Interviewer: The starting design is a nanobody against an ABM domain-containing protein.

Target sequence: MSGMNNKAGAVRLSGFLRCLSEDDVELVRQHLPDHIRLTRAEPGCISFEVSQTDDPLVWRVEELFTDRPAFDFHQQRTRASAWFKATSAIPRDYEITTLP

Starting nanobody: EVQLVESGGGLVQPGGSLTLSCAASGFLVGTVDNAWYRQAPGKKRELVAGIDKDGNTDYMDSVKGRFTISRDNAKNSVYLQMNSLRAEDTAVYYCATFLIVPLDDPRHDKLINLWGQGTLVTVSS

A model of the two together, with the target as the first chain:
Amino acid sequence: MSGMNNKAGAVRLSGFLRCLSEDDVELVRQHLPDHIRLTRAEPGCISFEVSQTDDPLVWRVEELFTDRPAFDFHQQRTRASAWFKATSAIPRDYEITTLP
Amino acid sequence: EVQLVESGGGLVQPGGSLTLSCAASGFLVGTVDNAWYRQAPGKKRELVAGIDKDGNTDYMDSVKGRFTISRDNAKNSVYLQMNSLRAEDTAVYYCATFLIVPLDDPRHDKLINLWGQGTLVTVSS
């Protein structure tokens, strides 16, 4: 077993949350603080950033997790959250990369 | 190619029942979370019911006890049984899921919101 695999398998999610209206933006603003807090408290969360871009309807999303199980745990917790219930209709444009 | 196709919408009287169907192709409904949304004229699309890959269900408050989401893995389909229908249930109903699909590079995937075309339910008073 080589030390190269200690870094392999980290999972990055990168992309955009694309609000369709200012009502969507308000839902994001209302629920995002708790979503950030809970995500950053997950044991496998390395970083988690969601910020509004120069386009007020568009939010940049950047996530990094230690491995695929940590990412899967985050997805499962998110799908059960008040954040997801409020925002799931908002289009998401994400790519997921497993780092070498 | 991945696709969701809804059917079963129509005109129904208050108090009536209707079953919506959502047929999936290109992926297995039992491996993902599935949901029904609805959008009434002039209103935002809202989550109505969800079923996760483990079979746990959740419902918006106004439909609890009246609507049931279910999944049939053999038919690769998701259903919404709607009972005791009311005028406020009038909407276009959408089946939806979030999929992680592989890109050409085996280390890259894409997360997509997959939606059907919608099926209209009208509850006339």
């Amino acid at each position: 077993m080589s030390g190269m695999n200690n870094k392999a398998g980290a999972v990055r999610l990168s992309g955009f949350l694309r609000c369709l209206s200012e009502d969507d933006v308000e839902l994001v603003r209302q629920h995002l603080p708790d979503h950030i807090r809970l995500t950053r408290a997950e044991p496998g969360c390395i970083s988690f950033e969601v910020s509004q871009t120069d386009d007020p309807l568009v939010w940049r999303v950047e996530e990094l997790f230690t491995d695929r199980p940590a990412f899967d745990f985050h997805q499962q917790r998110t799908r059960a959250s008040a954040w997801f219930k409020a925002t799931s209709a908002i289009p998401r444009d994400y790519e997921i990369t497993t780092l070498p | 190619e991945v696709q969701l196709v809804e059917s079963g919408g129509g005109l129904v009287q208050p108090g009536g029942s209707l079953t919506l169907s959502c047929a999936a192709s290109g992926f297995l409904v039992g491996t993902v979370d599935n949901a029904w949304y609805r959008q009434a004229p002039g209103k935002k699309r809202e989550l109505v019911a969800g079923i996760d890959k483990d079979g746990n269900t959740d419902y918006m408050d106004s439909v609890k006890g009246r609507f049931t989401i279910s999944r049939d893995n053999a038919k690769n389909s998701v259903y919404l049984q709607m009972n005791s229908l009311r005028a406020e249930d009038t909407a276009v109903y959408y089946c939806a899921t979030f999929l992680i699909v592989p890109l050409d590079d085996p280390r890259h995937d894409k997360l997509i919101n997959l939606w059907g075309q919608g099926t209209l339910v009208t509850v006339s008073s």

How does it sit on the target?

Designer: All structures and effects here come from computational prediction, not measurement. Numbering runs sequentially along each chain, without an antibody scheme.

The binder's CDR3 loop lies along a target strand, with Arg107, Asp109 and Leu111 making backbone hydrogen bonds to target Thr98, Ile96 and Tyr94. Binder Asp33 and Phe98 meet the helical surface around target Arg79 and Phe84, while the framework covers the target loop at Ser88 and Ala89. This is our first template, meaning the best design so far, against which each mutant is compared.

Interviewer: What does glycine in place of His108 do?

Designer: It is predicted to bind far worse. The CDR3 histidine rests against target Thr97, and the mutant has no reliable placement to inspect. Glycine's flexibility may unsettle the stretch that pairs with the target strand.

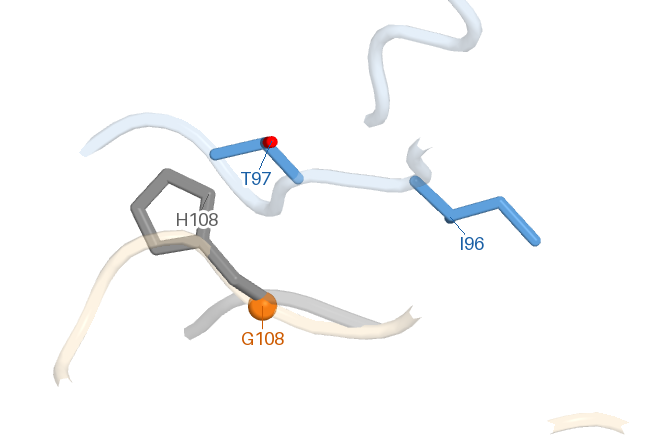
Glycine in place of His108 near target Ile96 and Thr97, with the old side chain gray, the new orange and target residues blue. Dashes in these pictures mark polar contacts in a single prediction; a bond that most other predictions lack is treated as absent in the text.

Interviewer: And tryptophan in place of Asp33, in CDR1?

Designer: That ranks higher and becomes the template. A salt bridge to target Arg79 gives way to packing against both Arg79 and Phe84. The broad ring probably suits this surface better than a small charge, even though binder Leu111, Asn113 and Trp115 lose contacts.

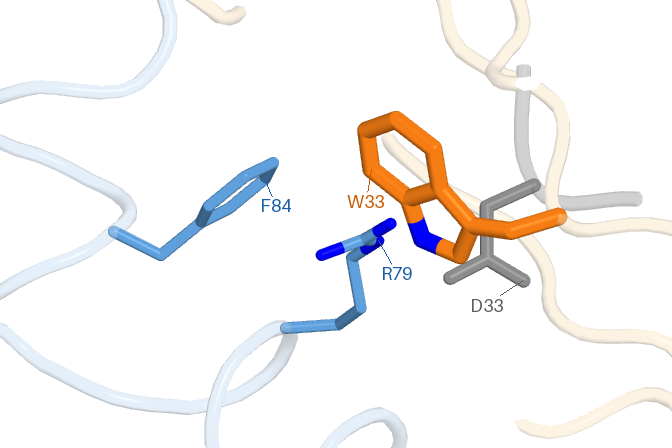
Tryptophan in place of Asp33, with target Arg79 and Phe84.

Interviewer: What about tyrosine in place of Phe98 with valine in place of Ile100?

Designer: This CDR3 pair is predicted to impair binding. Tyrosine gains a hydrogen bond to the backbone of target Ser88 but leaves Arg79, while valine still touches target Ile96. Either mutation could be responsible.

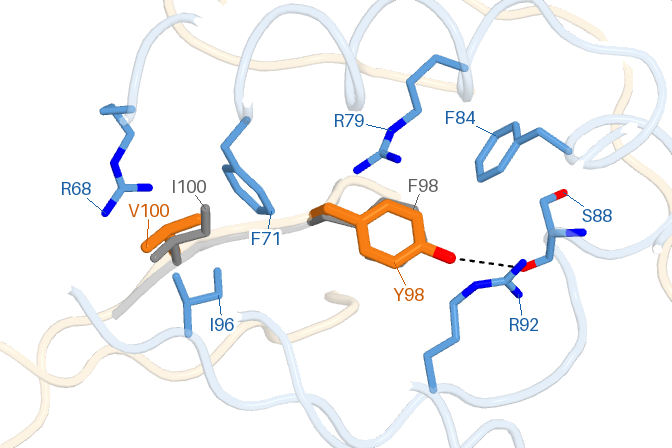
Tyrosine in place of Phe98 and valine in place of Ile100, with target Arg79, Phe84, Ser88 and Ile96.

Interviewer: Arginine in place of Lys110?

Designer: The ranking hardly moves, so the template stays. This CDR3 position keeps its salt bridge to target Asp93 and adds one to Glu95. Competition from water may limit the extra pair's value.

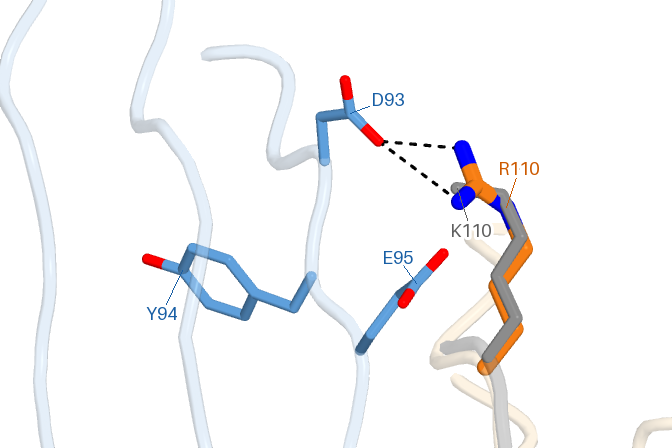
Arginine in place of Lys110, with target Asp93, Tyr94 and Glu95.

Interviewer: Tyrosine in place of Phe98, now with arginine in place of Leu103?

Designer: The mutant ranks lower. Tyrosine makes the same exchange as before, and arginine, also in CDR3, forms a salt bridge with target Glu95, which leucine only grazes. Tyrosine is the common suspect, perhaps because its hydroxyl fits awkwardly, but it never appears alone.

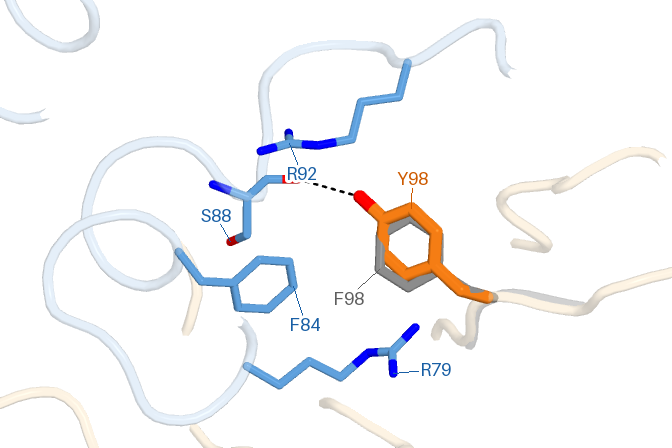
Tyrosine in place of Phe98, with target Arg79, Phe84, Ser88 and Arg92.

Interviewer: How does lysine in place of Thr31 fare?

Designer: Predicted binding is about the same. Neither residue keeps a steady hold on the target from this CDR1 position, which probably explains the tolerance.

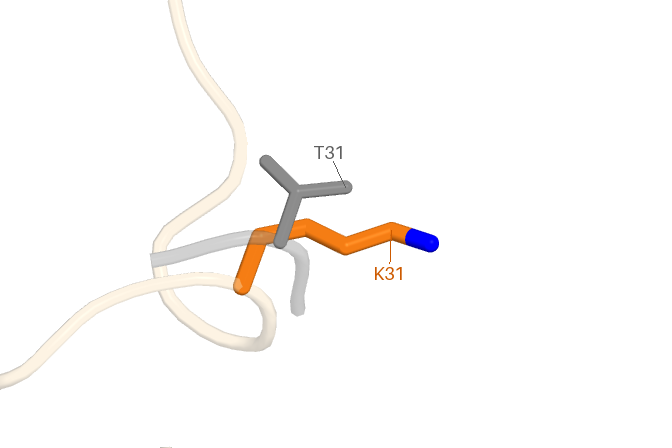
Lysine in place of Thr31, with no target residue near enough to show.

Interviewer: Methionine in place of Phe98?

Designer: It ranks level with the template. Methionine keeps the packing on target Phe84 and Arg92, so a flexible hydrophobic chain seems adequate. It also leaves target Arg79, suggesting that this loss alone doesn't explain the tyrosine mutants.

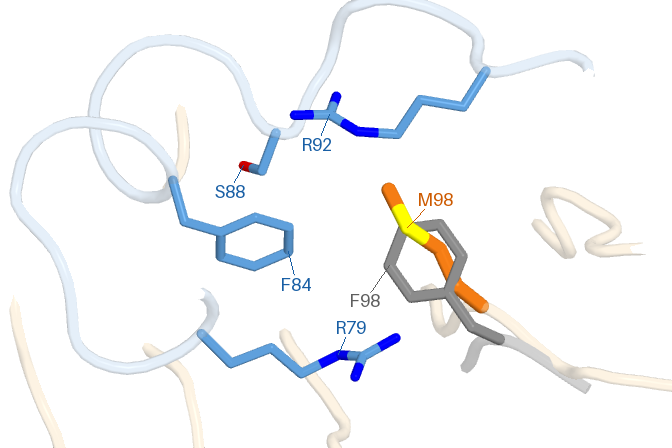
Methionine in place of Phe98, with target Arg79, Phe84, Ser88 and Arg92.

Interviewer: Histidine in place of Leu111?

Designer: Little change is predicted. Histidine preserves the backbone bond and packing with target Tyr94, and also leans on Arg92 without evident benefit. Leucine stays.

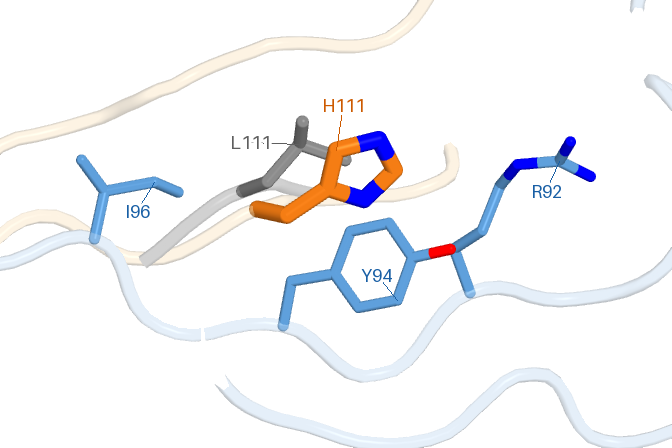
Histidine in place of Leu111, with target Arg92, Tyr94 and Ile96.

Interviewer: Glutamine in place of Asn113?

Designer: This mutation is predicted to improve binding, and it joins Trp33 in the template. The CDR3 asparagine has no stable contact in the outgoing template. Glutamine hydrogen-bonds to the backbone of target Ser88, Ile90 and Arg92 and lies against Pro91 and Arg92. Its extra methylene plausibly brings the amide within reach of that loop.

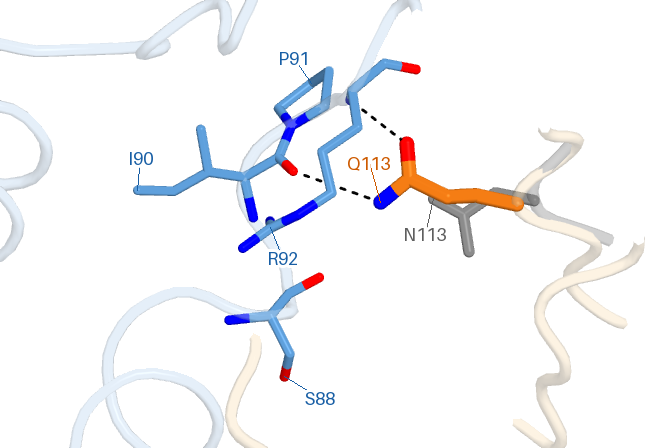
Glutamine in place of Asn113, with target Ser88, Ile90, Pro91 and Arg92.

Interviewer: What about methionine in place of Phe98 with aspartate in place of Gln113?

Designer: Together they rank far lower. Methionine touches target Arg79 and Phe84, but aspartate loses the backbone bonds and only brushes target Pro91 and Arg92. Since methionine alone is tolerated in the earlier template, aspartate is the likelier cause: it is shorter and cannot donate hydrogen bonds to backbone carbonyls.

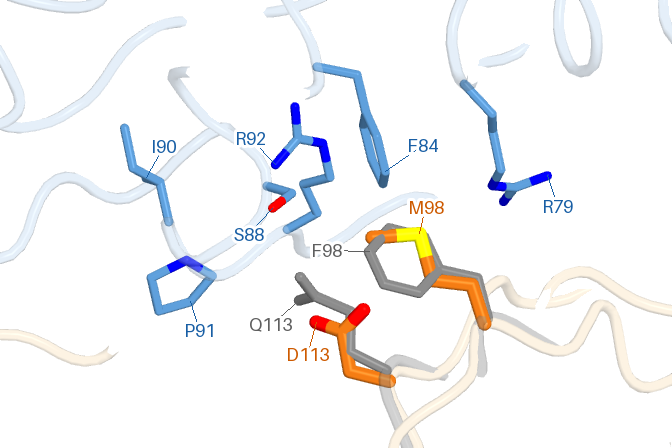
Methionine in place of Phe98 and aspartate in place of Gln113, with target Phe84, Ser88, Ile90 and Arg92.

Interviewer: Leucine in place of Asn56, in CDR2?

Designer: The prediction is essentially unchanged. Asparagine just skims target Gln76 and leucine finds no lasting partner, so the position looks peripheral.

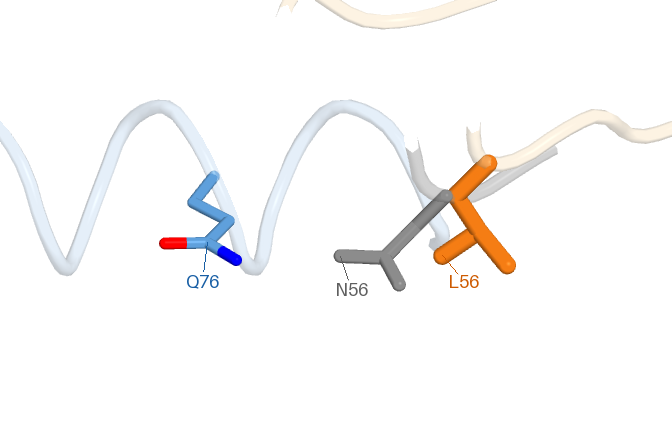
Leucine in place of Asn56, with target Gln76.

Interviewer: Glutamine in place of Ile100?

Designer: It is predicted to bind about as well. Contact with target Ile96 persists, and a hydrogen bond to target Arg68 may offset the lost packing on Phe71.

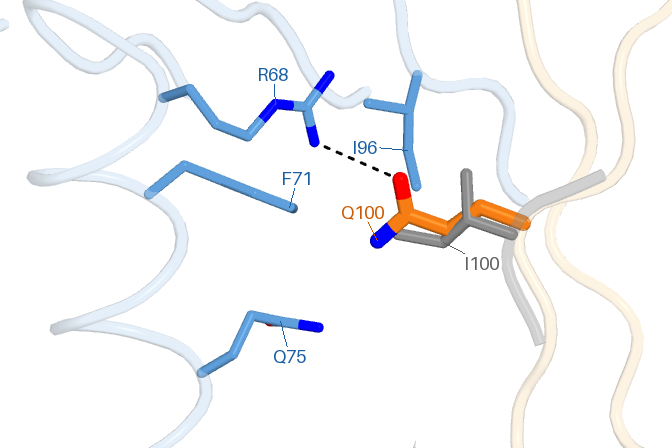
Glutamine in place of Ile100, with target Arg68, Phe71 and Ile96.

Interviewer: Asparagine in place of Ile100 with glutamate in place of Asp109?

Designer: The pair ties roughly with the template, and neither is kept. Glutamate retains the salt bridge to target Arg68 and the backbone bond to Ile96. Asparagine scarcely reaches target Phe71 and Ile96, suggesting that isoleucine's packing there is dispensable.

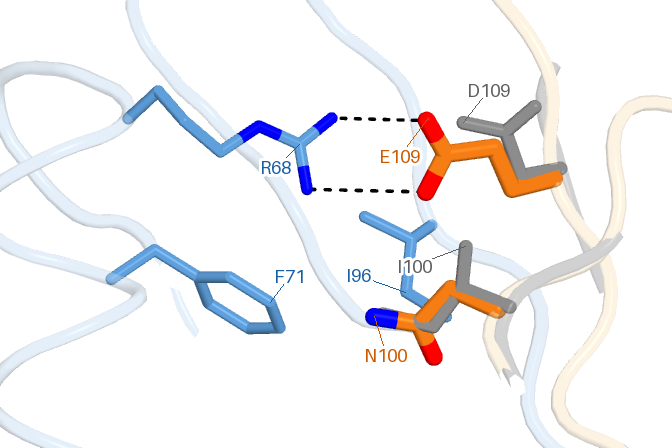
Asparagine in place of Ile100 and glutamate in place of Asp109, with target Arg68, Phe71 and Ile96.

Interviewer: Threonine in place of Arg107?

Designer: That ranks about the same. Packing against target Pro100 disappears, but the bond to target Thr98 survives, as it uses the backbone and needs no arginine side chain.

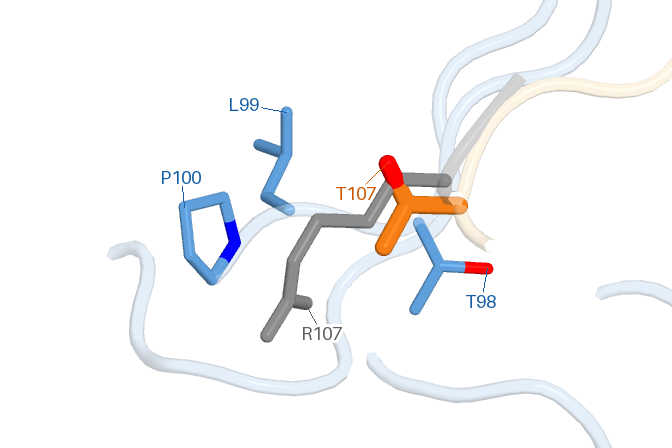
Threonine in place of Arg107, with target Thr98, Leu99 and Pro100.

Interviewer: Valine in place of Leu111?

Designer: Predicted binding holds steady. Valine trades contact with target Arg92 for Ile96. Like leucine and histidine, it keeps the backbone bond and packing with target Tyr94, which may be what counts.

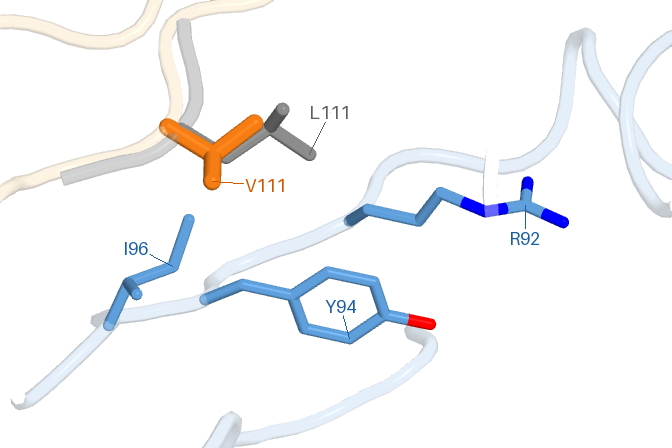
Valine in place of Leu111, with target Arg92, Tyr94 and Ile96.

Interviewer: Phenylalanine in place of His108?

Designer: There is no clear shift in rank. One ring replaces another against target Thr97. Binder Arg107 loses its contacts with target Thr98 and Pro100, apparently at little cost.

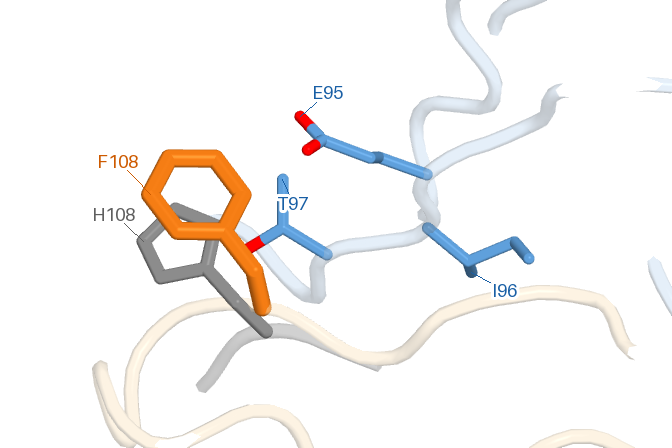
Phenylalanine in place of His108, with target Glu95, Ile96 and Thr97.

Interviewer: Lysine in place of His108 with glutamate in place of Asp109?

Designer: This mutant is predicted to bind better, and both mutations enter the template. Lysine exchanges packing on target Thr97 for a salt bridge with Glu95, while glutamate keeps the links to target Arg68 and Ile96. The new charge pair is a plausible reason, but neither mutation appears alone, so the credit belongs to the combination.

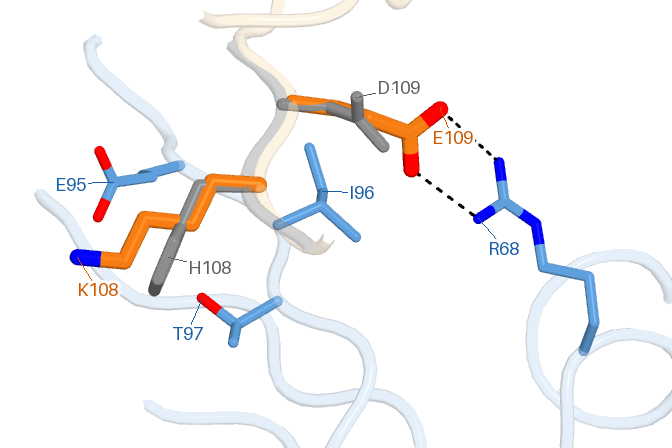
Lysine in place of His108 and glutamate in place of Asp109, with target Arg68, Glu95, Ile96 and Thr97.

Interviewer: Glutamine in place of Arg107?

Designer: It ranks alongside the template, so arginine stays. As with threonine, the backbone bond to target Thr98 remains and the Pro100 contact goes.

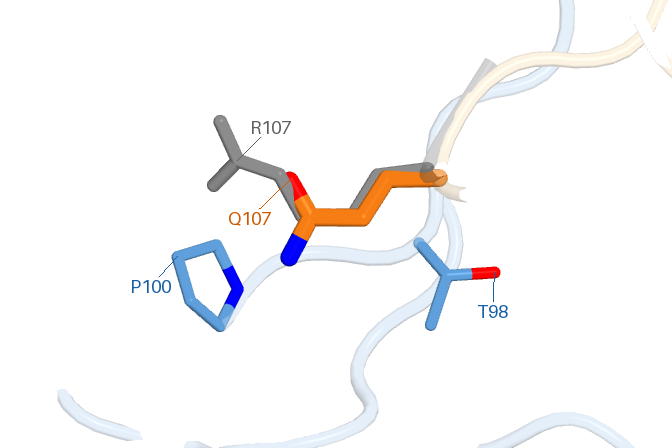
Glutamine in place of Arg107, with target Thr98 and Pro100.

Interviewer: Which design ranks highest overall?

Designer: The one carrying Trp33, Lys108, Glu109 and Gln113. It is predicted to bind far better than the start, with a confidently modelled interface.

Its sequence: EVQLVESGGGLVQPGGSLTLSCAASGFLVGTVWNAWYRQAPGKKRELVAGIDKDGNTDYMDSVKGRFTISRDNAKNSVYLQMNSLRAEDTAVYYCATFLIVPLDDPRKEKLIQLWGQGTLVTVSS

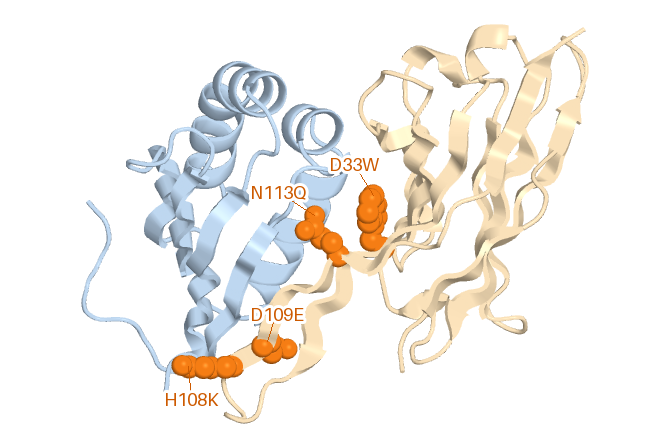
The whole final complex, target pale blue and binder pale orange, with side chains that differ from the start as orange spheres.

Interviewer: So what does this target want from a binder?

Designer: The predictions favor a CDR3 backbone paired with the target strand from Tyr94 to Thr98, with binder Lys108 and Glu109 together meeting the opposite charges of target Glu95 and Arg68. They favor tryptophan at binder position 33 against target Arg79 and Phe84, a hydrophobic phenylalanine or methionine at binder position 98, and glutamine at 113 to reach the backbone from target Ser88 to Arg92.

Binder positions 31, 56, 100, 107, 110 and 111 tolerate their single substitutions, and extra contacts don't always raise the rank. The predictions argue against glycine at 108 and, less certainly because they come only in pairs of mutations, aspartate at 113 and tyrosine at 98.